The target was the (S)-ureidoglycine aminohydrolase cupin domain-containing protein.

Target sequence, possibly a single domain of the protein: MSAISVAGQGPTQSERTVDFPRPDRLVKGNPERHTCSLYEHPNMDCGIWQCEVGAWNIVFAPNKQEFFTVIEGHVRIHHKHSNIMIEVGPGEAGIIPPGFEGTFEVVEAVKKYYVNVAV

Starting minibinder sequence: QSPFDDLIRRLRARPKYSAHMRQLVGAIIRYIERNPNAADRDVIAELLIMLQTADNIPYDEYLELKSLLEAIRARVEAQ

All structures and binding effects described here were predicted by a model, and experiments might show something different.

The first mutant carried Ala27Glu, in the binder's second helix, and its predicted binding was reduced relative to the starting design, which served as the reference. Ala27 had made no steady contact with the target, and the mutant could not be placed on the target with confidence. A longer, charged side chain may have been hard to accommodate, but no lost contact explained the result.

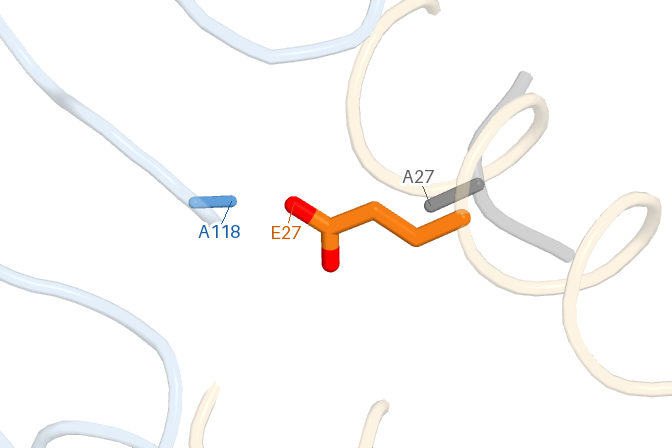
Ala27Glu with target Ala118, showing the old side chain in gray, the new one in orange and the target residue in blue. Throughout, dashed lines are the polar contacts of just the one model drawn; a bond that most other predictions lack is treated as absent in the text.

Ala19Ile, also in the second helix, reduced predicted binding. The alanine had lightly brushed target Thr17, Thr35, Ser37 and Glu40, whereas the isoleucine mutant had no reliable bound arrangement. With a methyl group already reaching the target surface, there was probably little room for a bulky, branched replacement.

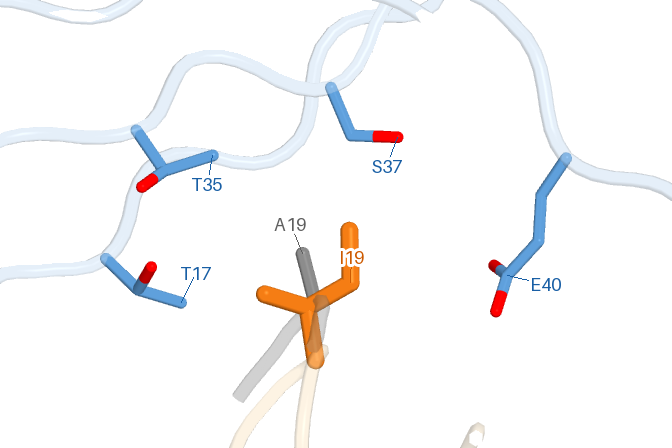
Ala19Ile among target Thr17, Thr35, Ser37 and Glu40.

With Arg22Leu, in the same helix, predicted binding was greatly reduced. Binder Arg22 had formed a salt bridge with target Glu40, and without it the model settled on no convincing complex. Leucine offers a carboxylate neither a positive charge nor a hydrogen bond donor, so loss of the ion pair was the likely cause.

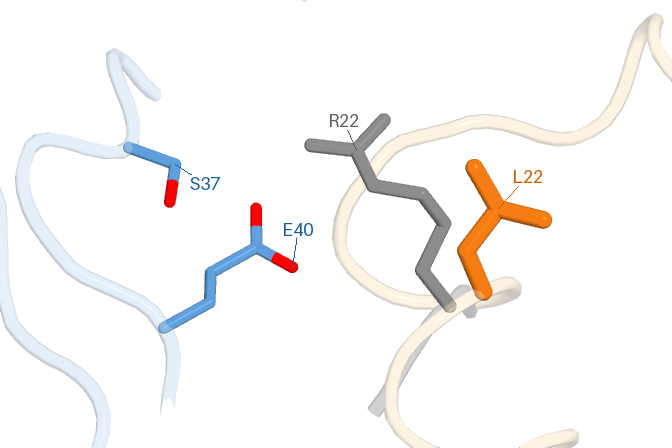
Arg22Leu laid onto the reference pose, with target Ser37 and Glu40.

The neighboring edit Gln23Thr sharply reduced predicted binding. In the reference, the glutamine hydrogen bonded to target Glu40 and rested against target Asp45; the mutant's position on the target was uncertain. Threonine is polar too, but it probably lacked the reach for these partners, and its branching next to the backbone is less suited to a helix.

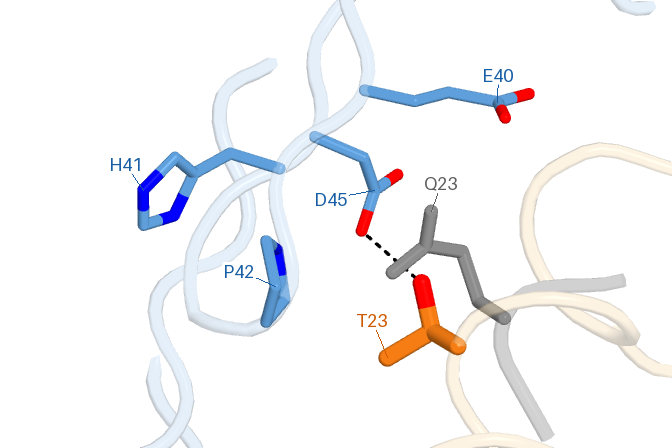
Gln23Thr with target Glu40, His41, Pro42 and Asp45.

Ala19Glu left predicted binding far below that of the reference. The alanine's glancing contacts gave way to a complex too uncertain to interpret. Like isoleucine, glutamate may have crowded a tight spot, and its negative charge near target Glu40 could account for the heavier penalty.

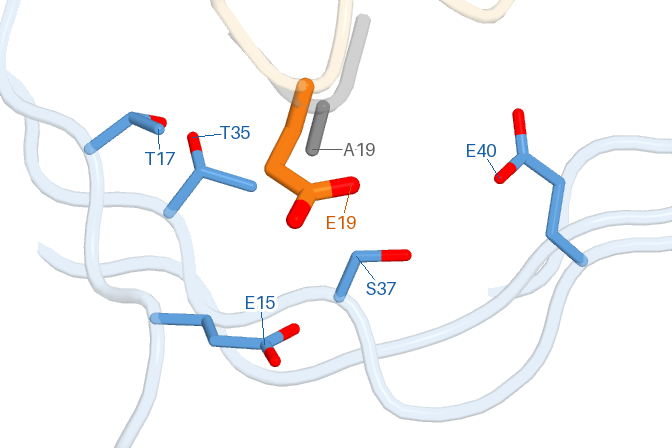
Ala19Glu with target Glu15, Thr17, Thr35, Ser37 and Glu40.

In the loop after the binder's third helix, Asn56Gln reduced predicted binding. The asparagine had hydrogen bonded to target Arg33 and Trp49 while lying against that arginine, and no dependable placement emerged for the mutant. Because glutamine keeps the amide and adds only a methylene, the result suggested that the exact position of the amide mattered.

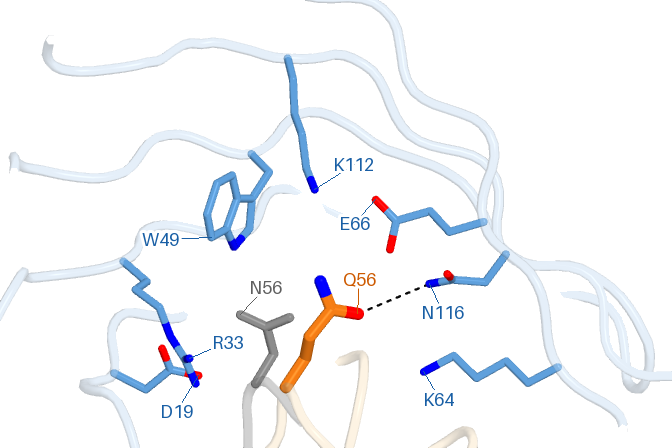
Asn56Gln with surrounding target residues, including Asp19, Arg33 and Trp49.

Predicted binding was strongly reduced by His20Leu, in the second helix. The histidine had sat against target Thr35, but the leucine mutant could not be docked with any certainty. Hydrophobic bulk alone seemed a poor substitute for the flat, polar imidazole ring beside a hydroxyl-bearing target residue.

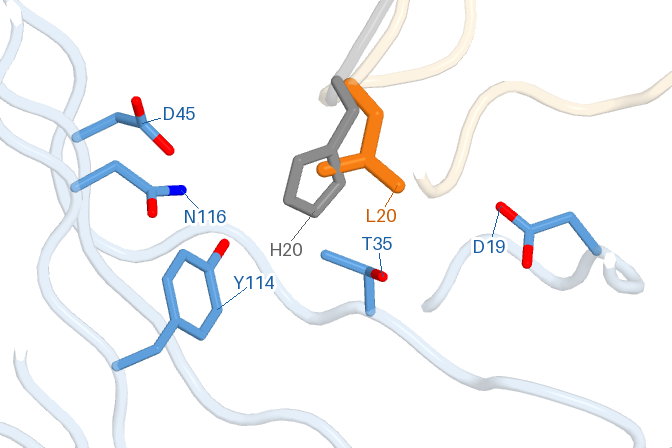
His20Leu superimposed on the reference pose, with target Asp19, Thr35, Asp45, Tyr114 and Asn116.

The loop edit Asn56Gly caused a large reduction in predicted binding. Glycine has no side chain to replace the asparagine's hydrogen bonds with target Arg33 and Trp49, and the binding mode was left unresolved. Removing the amide cost more than moving it had, perhaps in part because glycine also loosened the loop.

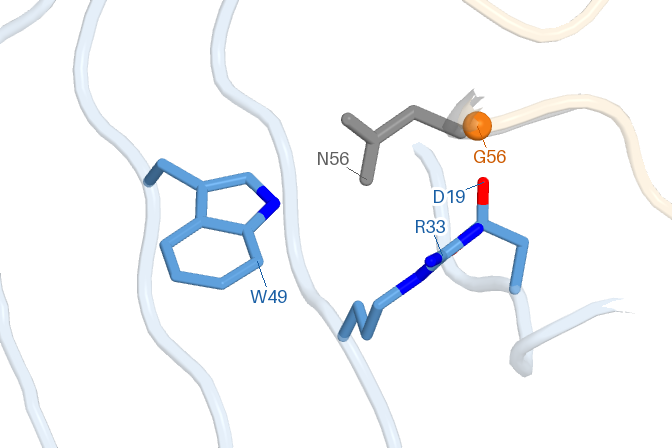
Asn56Gly with target Asp19, Arg33 and Trp49.

One position earlier in the loop, Asp55Gln improved predicted binding. The aspartate had formed a salt bridge with target Arg33 and a hydrogen bond with target Trp56. Glutamine changed partners, hydrogen bonding to the backbone of target Val59 and lying against target Phe60. Binder Thr53 also gained contact with that phenylalanine, and binder Asn56 settled against target Trp49, although the backbone hydrogen bond from binder Ala54 to target Arg25 was lost. A longer, neutral side chain that can donate a hydrogen bond apparently suited this site well enough to outweigh a salt bridge. This mutant became the reference.

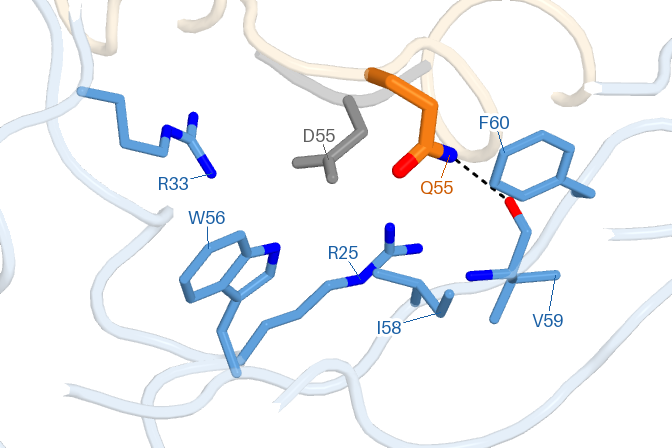
Asp55Gln with target Arg25, Arg33, Trp56, Ile58, Val59 and Phe60.

Asp6Glu, in the first helix, left predicted binding essentially unchanged. Neither side chain made a lasting contact with the target, so a small change in length at constant charge presumably had little to act on. The edit was not carried forward.

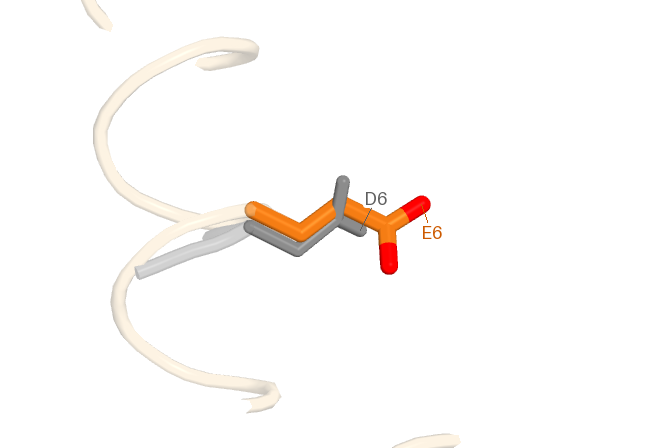
Asp6Glu, with no target residue near enough to be drawn.

With Gln52Glu, in the third helix, predicted binding was improved. The glutamine had hydrogen bonded to target Arg22 and, through its backbone, to target Arg25. Glutamate kept the backbone bond and formed salt bridges with both arginines, while binder Asn56 lost its hydrogen bond and packing with target Trp49. Since glutamine and glutamate are nearly identical in shape, the gain most likely came from placing a negative charge against this basic patch. The design carrying both Asp55Gln and Gln52Glu became the reference.

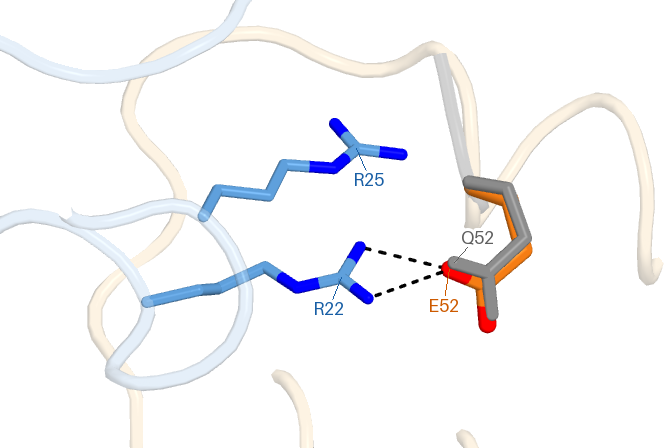
Gln52Glu beside target Arg22 and Arg25.

His20Lys reduced predicted binding. In the current reference, the histidine hydrogen bonded to target Thr35 and lay against both Thr35 and Tyr114 of the target. Lysine preserved the packing but exchanged the hydrogen bond for a salt bridge with target Asp45. Elsewhere, binder Gln23 gained contact with target Glu40, and binder Asn56 recovered its hydrogen bond to target Trp49, yet these additions did not compensate. Together with the leucine mutant, this pointed to a preference for a compact ring able to hydrogen bond.

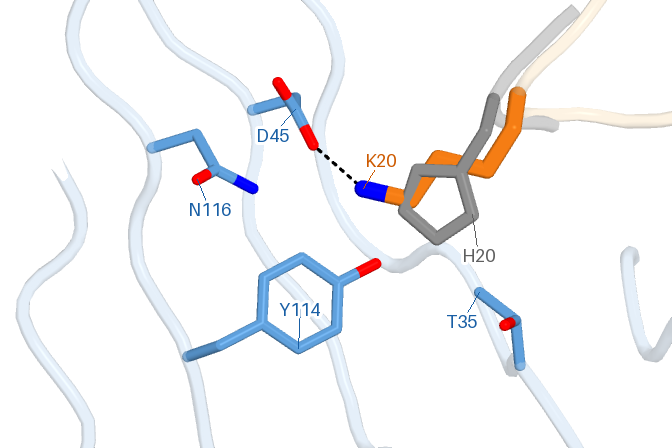
His20Lys with target Thr35, Asp45, Tyr114 and Asn116.

Asn56Gly, this time made in the updated reference, again reduced predicted binding greatly. The asparagine had hydrogen bonded to target Arg33 and leaned on it, whereas glycine only grazed target Asp19 and Arg33. The hydrogen bond between binder His20 and target Thr35 also disappeared. A large penalty in both backgrounds argued that the nearby edits had not made this asparagine dispensable.

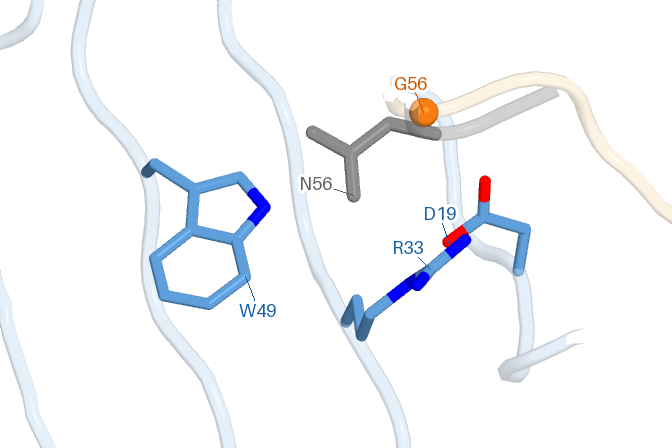
Asn56Gly shown beside target Asp19, Arg33 and Trp49.

Predicted binding was reduced in the Gln23His mutant. The glutamine's only steady contact in this reference was its packing against target Asp45. Histidine kept that contact, added a hydrogen bond to the same aspartate and reached target Pro42, while binder Asn56 regained its hydrogen bond and packing with target Trp49. The contacts therefore did not explain the outcome, and they showed that a richer-looking interface need not be favored.

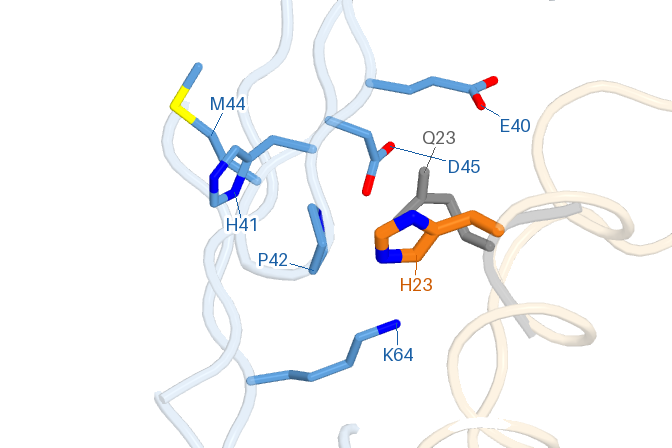
Gln23His with nearby target residues, including Glu40, Pro42 and Asp45.

Gln55Leu brought a steep reduction in predicted binding. Leucine still lay against target Phe60 but could not reproduce the glutamine's hydrogen bond to the backbone of target Val59. Farther away, binder His20 lost its hydrogen bond to target Thr35 and its contact with target Tyr114. Of the three side chains tried at binder position 55, only glutamine could donate a hydrogen bond, which suggested that its advantage lay in engaging the target backbone as well as the aromatic ring.

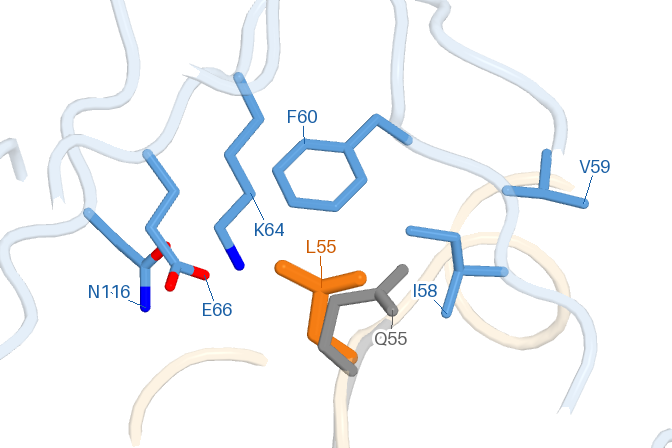
Gln55Leu with neighboring target residues, including Ile58, Val59 and Phe60.

After Glu52Val, predicted binding was much reduced. The valine's backbone hydrogen bonded to target Arg22 and Arg25, but the glutamate's salt bridges to them were gone, as was the hydrogen bond from binder His20 to target Thr35. Backbone bonding was apparently not enough. Glutamate had outperformed both a neutral amide and a hydrocarbon here, consistent with the arginines favoring a countercharge.

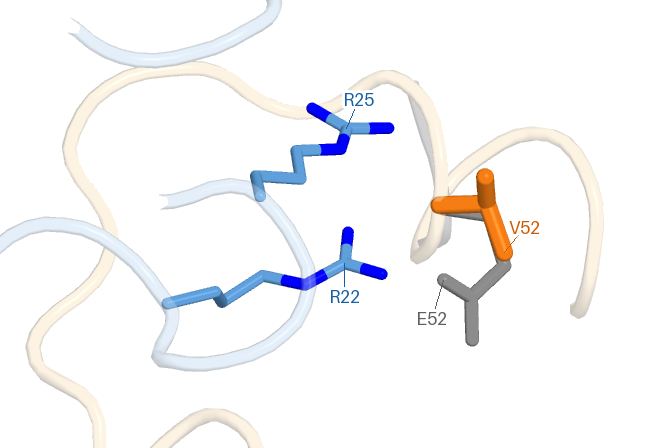
Glu52Val beside target Arg22 and Arg25.

Back in the second helix, Gln23Arg reduced predicted binding by a wide margin. Where glutamine had simply rested on target Asp45, arginine lay against target Glu40 and Asp45, formed salt bridges with both and hydrogen bonded to target Ser37. At the same time, binder His20 lost contact with target Tyr114, and binder Arg22 lost a salt bridge with target Glu15. The long cation may have disturbed its neighbors, although the contacts did not clearly account for so large an effect. Threonine, histidine and arginine had each fared worse than glutamine.

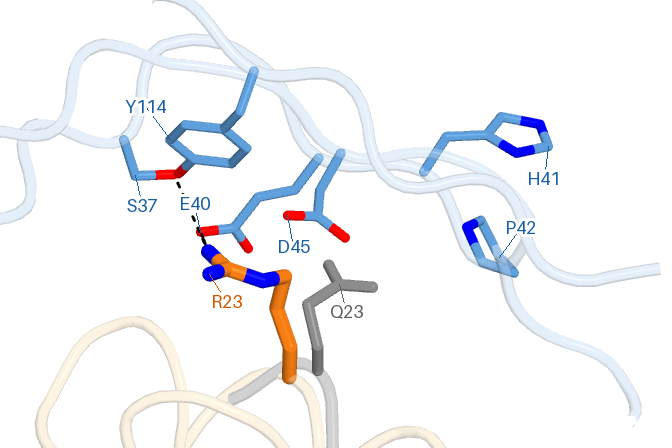
Gln23Arg with target Ser37, Glu40, His41, Pro42, Asp45 and Tyr114.

Farther along that helix, Arg30His greatly reduced predicted binding. The arginine had lain against Pro42 in a target loop, while histidine made no persistent contact. Binder Gln23 gained a hydrogen bond to the backbone of target His41, but binder His20 lost its packing with target Tyr114. The arginine had no salt bridge to lose, so its value may have been the length that let it reach the proline.

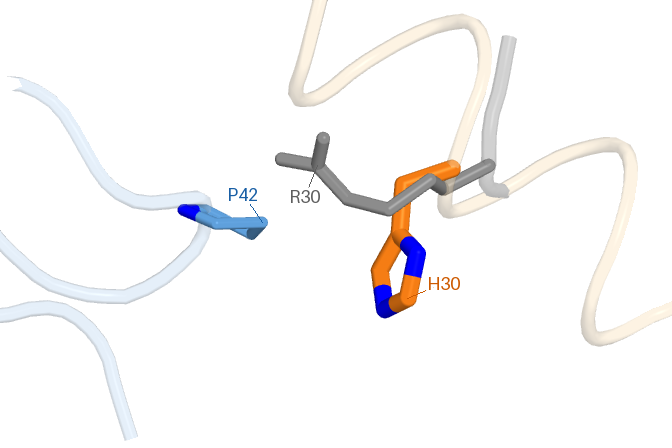
Arg30His with target Pro42.

Tyr17Arg, in the loop before the second helix, improved predicted binding. The tyrosine had only skimmed target Glu15, and the arginine made no steady target contact, although binder Asn56 regained its hydrogen bond to target Trp49. Longer-range attraction to acidic target residues was one possibility, but the contacts at the edited position offered no explanation. The edit was kept.

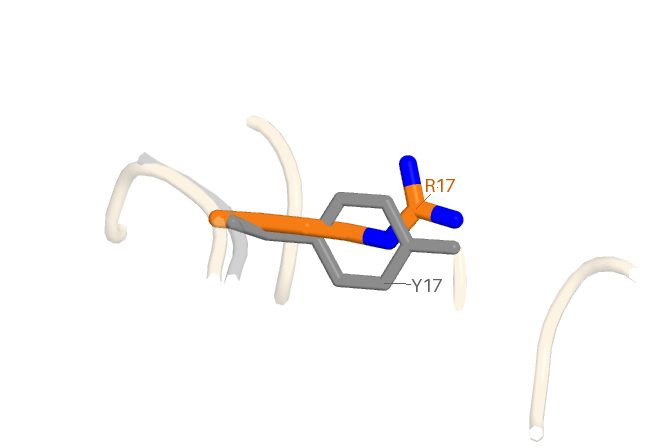
Tyr17Arg, with no target residue close enough to appear.

The best design overall combined Tyr17Arg, Gln52Glu and Asp55Gln. Its predicted binding was greatly improved over that of the starting design, and its interface was modelled with confidence.

Final sequence: QSPFDDLIRRLRARPKRSAHMRQLVGAIIRYIERNPNAADRDVIAELLIMLETAQNIPYDEYLELKSLLEAIRARVEAQ

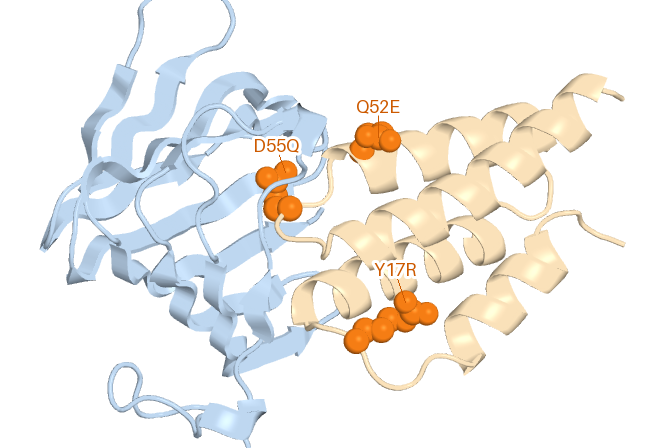
The whole final complex, with the target in pale blue, the binder in pale orange and the side chains that differ from the start as orange spheres.

Taken together, the predictions favored a binder that engaged this target with two groups of residues. The first lay along the binder's second helix: a small alanine at position 19, a histidine at 20 against target Thr35 and Tyr114, an arginine at 22 paired with target Glu40, a glutamine at 23 beside target Asp45, and a long arginine at 30 reaching target Pro42. In the preceding loop, arginine was preferred to tyrosine at binder position 17, without an evident partner.

The second group spanned the third helix and the following loop. There the predictions favored a glutamate at binder position 52 for target Arg22 and Arg25, a glutamine at 55 for the backbone of target Val59 and the adjacent Phe60, and the shorter amide of asparagine at 56 for target Arg33 and Trp49. Binder Ser18, Thr53, Pro58, Tyr59 and Tyr62 completed the modelled interface, with both tyrosines lying against target Arg22, but these positions were never varied.

The predictions disfavored larger side chains at binder position 19, glutamate at 27, aliphatic replacements at 20, 22, 52 and 55, a shorter side chain at 30, and lengthening or removing the one at 56. Nor did they reward every new salt bridge: lysine at binder position 20 and arginine at 23 both found acidic partners and still reduced predicted binding. What this target appeared to want was polar side chains matched to each site in length and shape as well as in charge.